# Side-chain swaps in a minibinder for an HTH arsR-type domain-containing protein

The target is an HTH arsR-type domain-containing protein.

Target sequence: MTEKLTFIEKCESNTIHEDIINQVNDKMPQQESLSDLAELFKVFGDLTRIRILWALHEAEMCVCDIAVLLNMTQSAISHQLRVLKQANLVKNRKEGKVVYYSLVDDHVREIFDQGLIHTSEK

Starting binder: GQLEAYQAIIQRLVAEAIARLQQREQDDDLDDAYIDAAFDEAFFQIMQIVAAEIDDDNDEYDFYDDLFWDYVQQQKQQYKQQRRLLLQ

Backbone model:
Amino acid sequence: MTEKLTFIEKCESNTIHEDIINQVNDKMPQQESLSDLAELFKVFGDLTRIRILWALHEAEMCVCDIAVLLNMTQSAISHQLRVLKQANLVKNRKEGKVVYYSLVDDHVREIFDQGLIHTSEK
Amino acid sequence: GQLEAYQAIIQRLVAEAIARLQQREQDDDLDDAYIDAAFDEAFFQIMQIVAAEIDDDNDEYDFYDDLFWDYVQQQKQQYKQQRRLLLQ
């Protein structure tokens, strides 16, 4: 009885690894932080926004130049830039009468770079 | 002041966008993308005016950017809600 029960536990009862669960749980970020991260990736998950972020990855640009580059209306670009700004992915800077956009910091650039590396075949 | 002048302009731009949308409602092919584009144009036009009149002041530009984005989105949501009730 005891030997058979021990054998069954070691061979068949391997469905829950409580030590690993506790270790991971102790390191789990707060729910709010994970929710913020999920929302960040939702903002990246749009082809138009990715194309804008790629343009800004390469240069600081105004709305008109982005619209020409991407063959879109300035109003559509302006809307997407507002979404990106609200998500804290881009920032604007006025120089005289012109408003330029750029990536907010190096972290945004690094996320984009790592995503491209991951999705590349080689 | 300057704020009241800009508010009058965006109110007119939104009213013009709504009027154009109402004229197309007879065609029965008005979709959300077309509605969004009309309101996006109104927001873009007011912010072009603001950018042209404000020189090197990011904080002032951002104040109007936030204010008019919220106004335009509120007006767009009200228009879409009103249209949904009409079509029921």

All structures and binding effects here are computed, and only experiments could confirm them.

## Contacts with the target's strands and helix

Q: Is the binder improved by swapping its asparagine 58 to glutamate?

A: It appears not; predicted binding worsens. Asn58 hydrogen-bonds to the backbone of target Asn92 and Lys94. Glutamate, longer and lacking an amide donor, keeps the Lys94 bond but loses Asn92. Binder Ile54 also stops packing against target Lys94, and binder Asp65 loses its salt bridge to target Lys85. The starting design remains the reference.

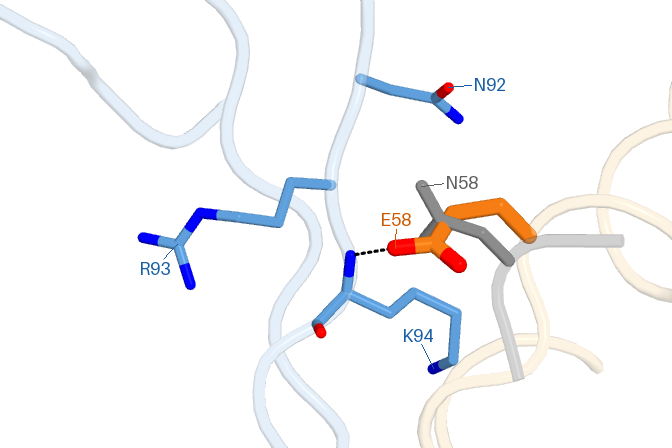
Asparagine 58 to glutamate beside target Asn92, Arg93 and Lys94, with the old side chain gray, the new one orange and the target's residues blue. Throughout, dashed lines are the polar contacts of just the one model drawn; the text counts only contacts that most of the models share.

Q: Does the phenylalanine 44 to methionine variant hold the target more tightly?

A: Seemingly not; its modelled grip loosens. The ring lies against target Gln74, Ser75 and Ser78. Methionine misses Ser78, and binder Glu41 loses its hydrogen bond to target Ser75. A flexible chain may cover this surface less well than a flat ring.

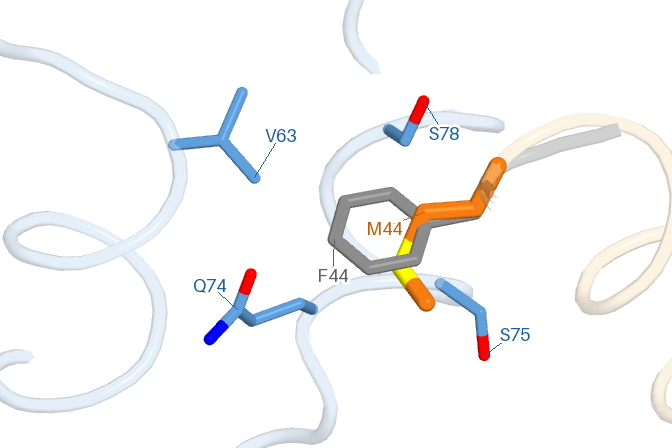
Phenylalanine 44 to methionine, with target Gln74, Ser75 and Ser78.

Q: Is the aspartate 62 to asparagine variant predicted to improve on the reference?

A: Yes, an improvement, and it becomes the reference. The salt bridge to target Lys85 turns into a hydrogen bond, while the bond to target Asn92 stays. With binder Asp65 already pairing with Lys85, a neutral amide may suffice here and ease the crowding of negative charges.

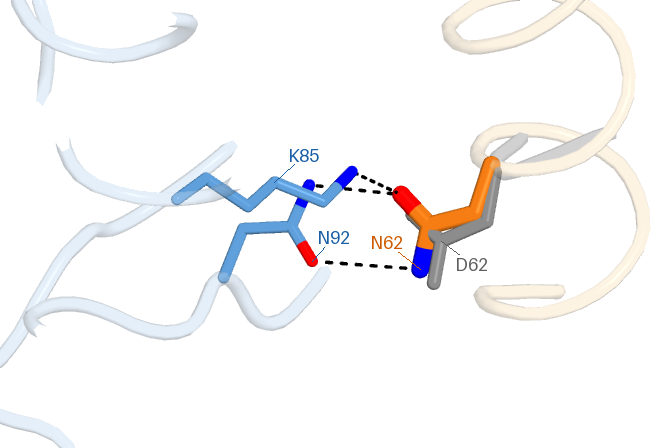
Aspartate 62 to asparagine, with target Lys85 and Asn92.

Q: Does swapping aspartate 65 to phenylalanine weaken or strengthen the association?

A: It greatly weakens the predicted association. Asp65 forms salt bridges with target Arg82 and Lys85, whereas the ring merely rests against Arg82. Binder Asn62 also loses its bond to Lys85, and binder Asp56 its backbone-to-backbone bond with target Gly96. This positive patch probably needs an acidic partner.

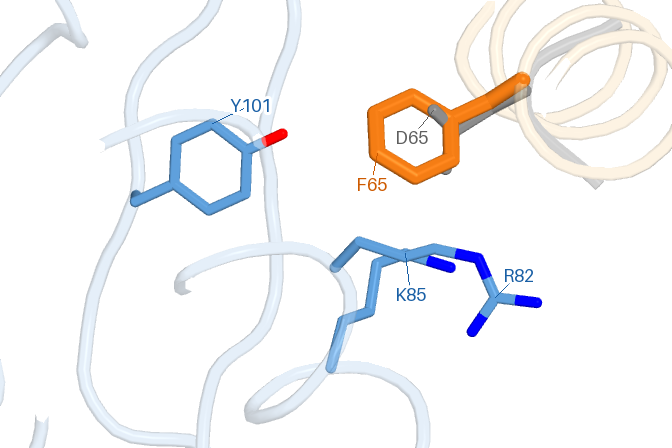
Aspartate 65 to phenylalanine, with target Arg82, Lys85 and Tyr101.

## The binder's loop and flanking helices

Q: Is the binder improved by isoleucine 54 to phenylalanine?

A: It appears not; predicted binding is far worse. Ile54, in the binder's loop, bonds through its backbone to target Lys94. The variant has no reliable placement on the target, so its contacts cannot be read. The ring may be too bulky for this loop.

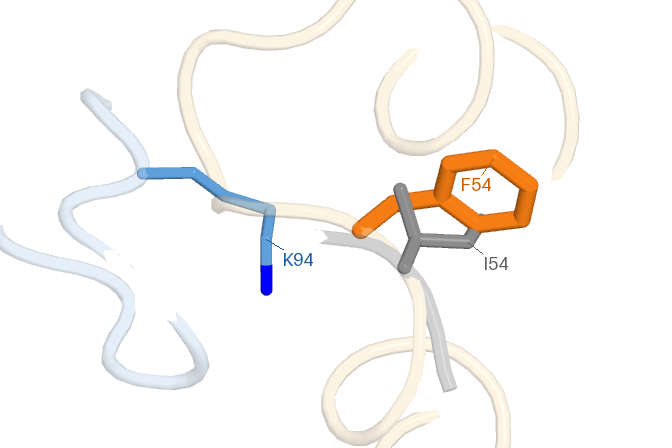
Isoleucine 54 to phenylalanine near target Lys94, with the variant laid onto the reference's pose.

Q: Does the aspartate 66 to glutamate variant hold on more tightly?

A: Seemingly not; its computed grip loosens. Asp66 forms a salt bridge with target Arg82, which glutamate only grazes, although binder Phe44 regains contact with target Ser78. The charge is unchanged, so the extra length probably misplaces the carboxylate.

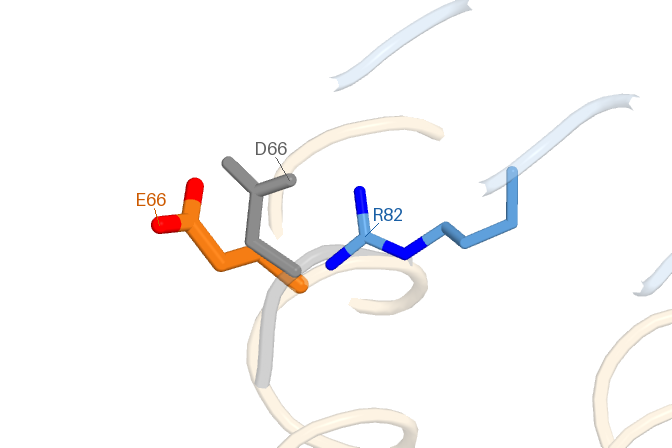
Aspartate 66 to glutamate, with target Arg82.

Q: Would the alanine 52 to tyrosine variant be expected to beat the reference?

A: No, it is a large step backward. Ala52 makes a backbone hydrogen bond to target Lys97, and with tyrosine the binder finds no dependable position. A large ring may obstruct the close approach there.

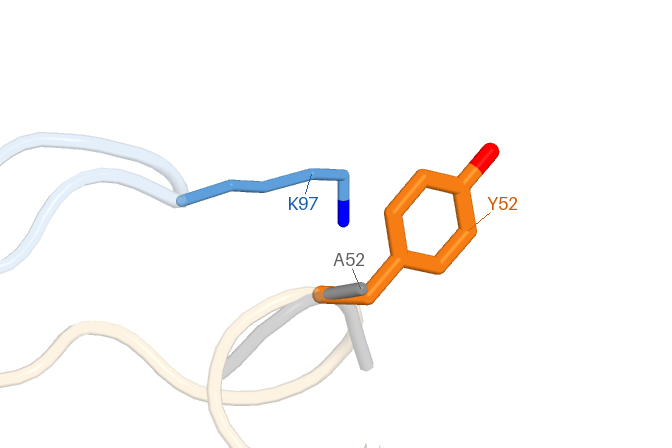
Alanine 52 to tyrosine near target Lys97, with the variant laid onto the reference's pose.

## The binder's second helix

Q: Does phenylalanine 44 to alanine weaken or strengthen the association?

A: It weakens it in the prediction. The binder sits differently, with Ala44 touching target Thr73 where the ring had met Gln74 and Ser75. This suggests that the ring helps set the binder's position.

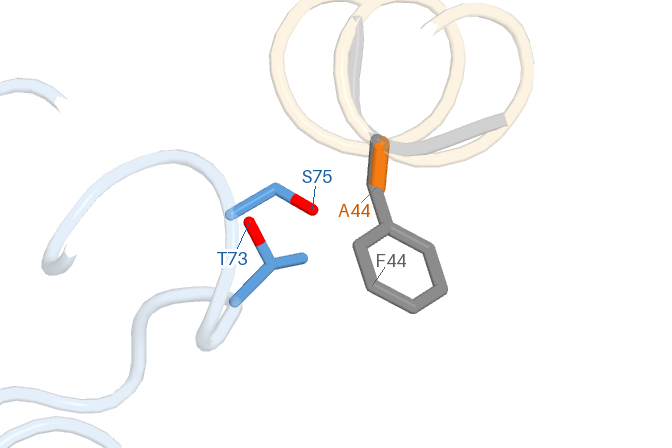
Phenylalanine 44 to alanine near target Thr73 and Ser75, with the old binder laid onto the new pose.

Q: Is the binder improved by phenylalanine 43 to tyrosine?

A: It appears so; predicted binding improves, and this variant becomes the reference, keeping Asn62. Phe43 hardly reaches target Ser78, but tyrosine settles against both Ser78 and Arg82, and binder Phe44 picks up Ser78 too. The added hydroxyl plausibly extends the ring's reach and suits these polar neighbours.

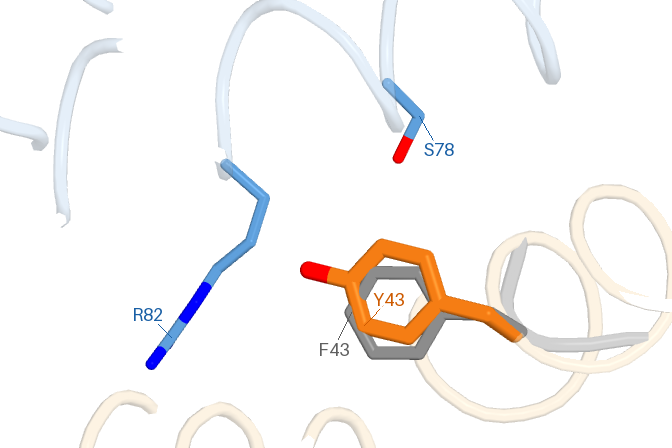
Phenylalanine 43 to tyrosine, with target Ser78 and Arg82.

Q: Does the phenylalanine 44 to valine variant hold the target more tightly?

A: Seemingly not; its modelled grip is much looser. Valine touches target Ser75 and Ser78 but not Gln74. Binder Tyr43 loses target Ser78, and binder Trp69 loses both its packing against target His79 and its hydrogen bond to target Gln86. A short, branched side chain seems to unsettle the wider helical contact.

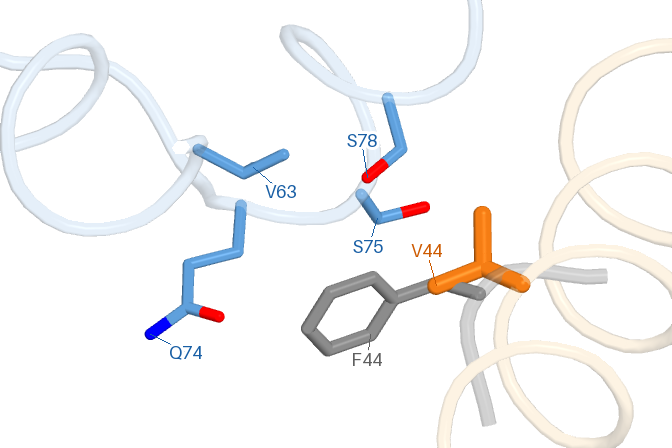
Phenylalanine 44 to valine, with target Gln74, Ser75 and Ser78.

## Around the target's strands and loop

Q: With Asn62 and Tyr43 in the binder, is asparagine 58 to glutamate predicted to be an improvement?

A: No, it is roughly equal, so the reference stays. Glutamate again gives up bonding to target Asn92, but keeps the Lys94 backbone bond and lies along Arg93 and Lys94. This time no contacts vanish elsewhere, which may explain why the same swap is tolerated.

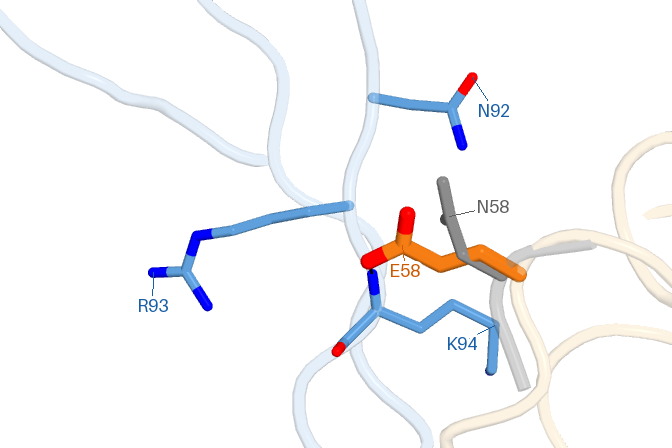
Asparagine 58 to glutamate, with target Asn92, Arg93 and Lys94.

Q: Does aspartate 55 to glutamate weaken or strengthen the association?

A: It does neither, by the prediction. Glutamate lies against target Gly96 and Lys97 without aspartate's salt bridge to Lys97. Binder Ala52 loses its bond to Lys97, and binder Trp69 its bond to target Gln86. The added packing may offset these losses.

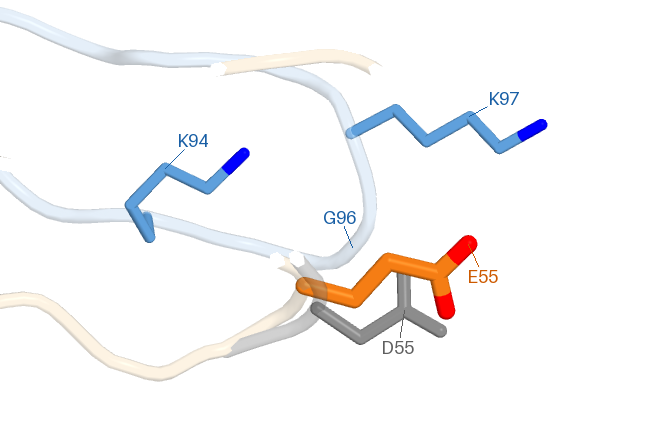
Aspartate 55 to glutamate, with target Lys94, Gly96 and Lys97.

Q: Is the binder improved by alanine 52 to aspartate?

A: It appears not; predicted binding hardly changes. The backbone bond to target Lys97 gives way to a glancing contact, and no salt bridge forms. Unlike tyrosine, aspartate is apparently small enough to fit.

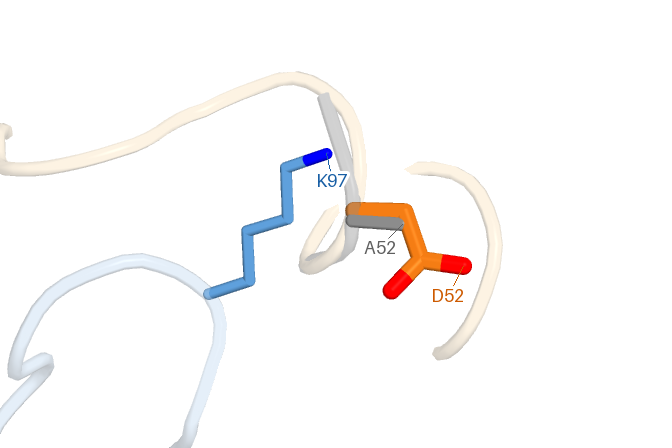
Alanine 52 to aspartate, with target Lys97.

Q: Does the isoleucine 54 to valine variant hold on more tightly?

A: Seemingly not; its computed grip stays similar. Valine preserves the backbone bond to target Lys94, though binder Asp56 loses its backbone-to-backbone bond with target Gly96. Since residue 54 binds through its main chain, slight trimming probably matters little.

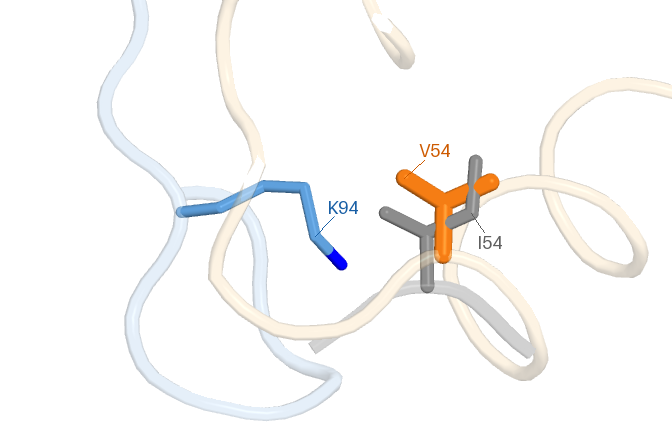
Isoleucine 54 to valine, with target Lys94.

Q: Is the alanine 51 to phenylalanine variant expected to improve on the reference?

A: No, it falls far behind. Ala51 offers its backbone to target Lys94, and the variant cannot be placed with any certainty. As at binder positions 52 and 54, a ring may crowd a backbone that needs to come close.

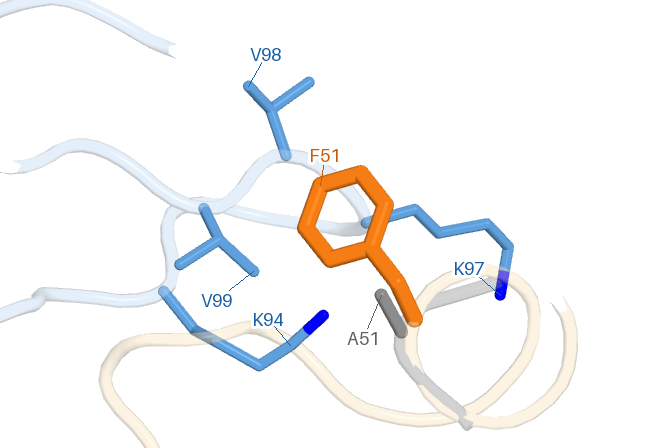
Alanine 51 to phenylalanine near target Lys94, Lys97, Val98 and Val99, with the variant laid onto the reference's pose.

Q: Does aspartate 55 to glutamine weaken or strengthen the association?

A: Neither; predicted binding is about the same. Glutamine touches target Gly96 and Lys97 but cannot form the salt bridge. Binder Ala52 loses its bond to Lys97, and binder Asp56 its backbone-to-backbone bond with Gly96. Together with the glutamate variant, this suggests that the salt bridge is dispensable.

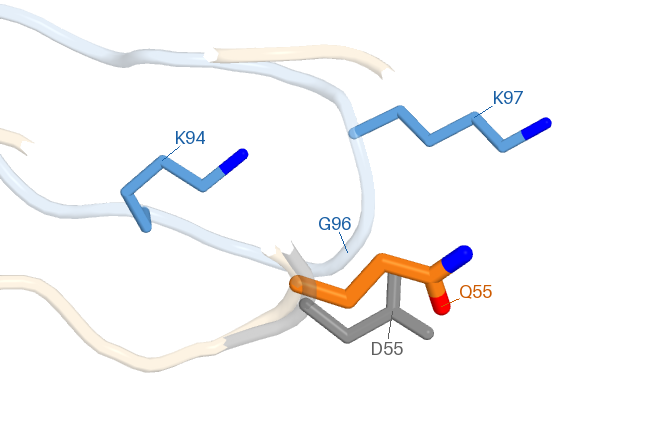
Aspartate 55 to glutamine, with target Lys94, Gly96 and Lys97.

## Facing the target's Gln74 to Ser78

Q: Is the binder, now carrying Asn62 and Tyr43, improved by phenylalanine 44 to methionine?

A: It appears not; predicted binding worsens again. Methionine now reaches target Gln74, Ser75 and Ser78, just as the ring does, and binder Gln48 gains a hydrogen bond to Gln74. The contacts therefore do not explain the loss, though the ring's rigid shape may matter.

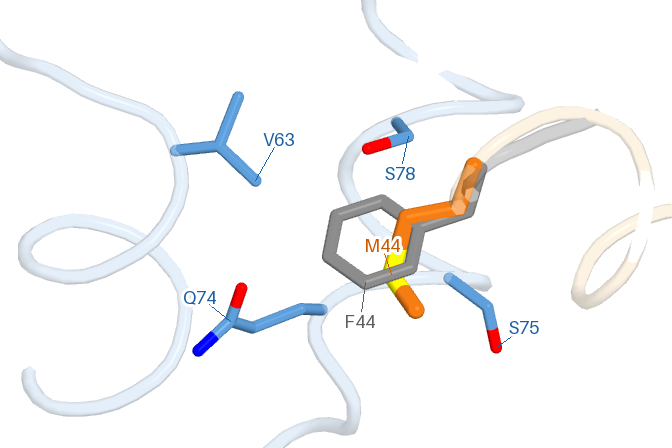
Phenylalanine 44 to methionine, with target Gln74, Ser75 and Ser78.

## What the target asks of a binder

The best design carries aspartate 62 to asparagine and phenylalanine 43 to tyrosine. Its modelled interface is confident, and it is predicted to bind far better than the start.

Final binder: GQLEAYQAIIQRLVAEAIARLQQREQDDDLDDAYIDAAFDEAYFQIMQIVAAEIDDDNDEYNFYDDLFWDYVQQQKQQYKQQRRLLLQ

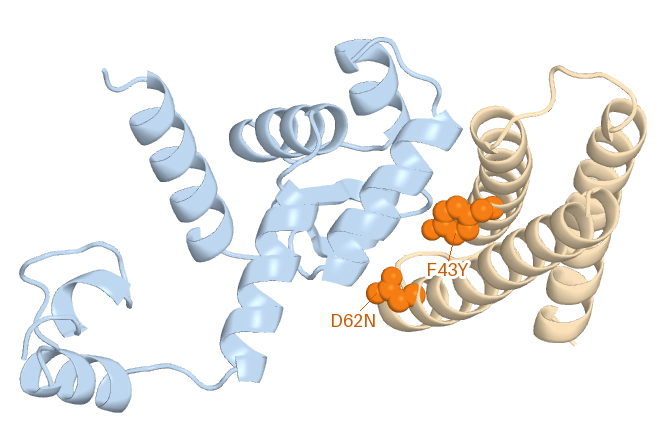
The final complex, with the target pale blue, the binder pale orange and the side chains that differ from the start as orange spheres.

Along the target's helix, the predictions favor aromatic rings: binder Phe44 against target Gln74, Ser75 and Ser78, and binder Tyr43 against Ser78 and Arg82. Methionine, alanine and valine all fall short at 44. For target Arg82 and Lys85, they favor aspartates at binder 65 and 66, with neutral asparagine at 62, and disfavor a ring at 65 or a longer acid at 66.

Near target Lys94 to Lys97, the predictions favor modest side chains at binder 51, 52 and 54, where the backbone does the bonding and aromatic swaps are very costly. Binder 55 accepts aspartate, glutamate or glutamine, while at 58 asparagine is the safer choice. Binder Asp40, Glu41, Asp56, Tyr61 and Trp69 also contribute contacts, but no variant tests what else those positions would accept.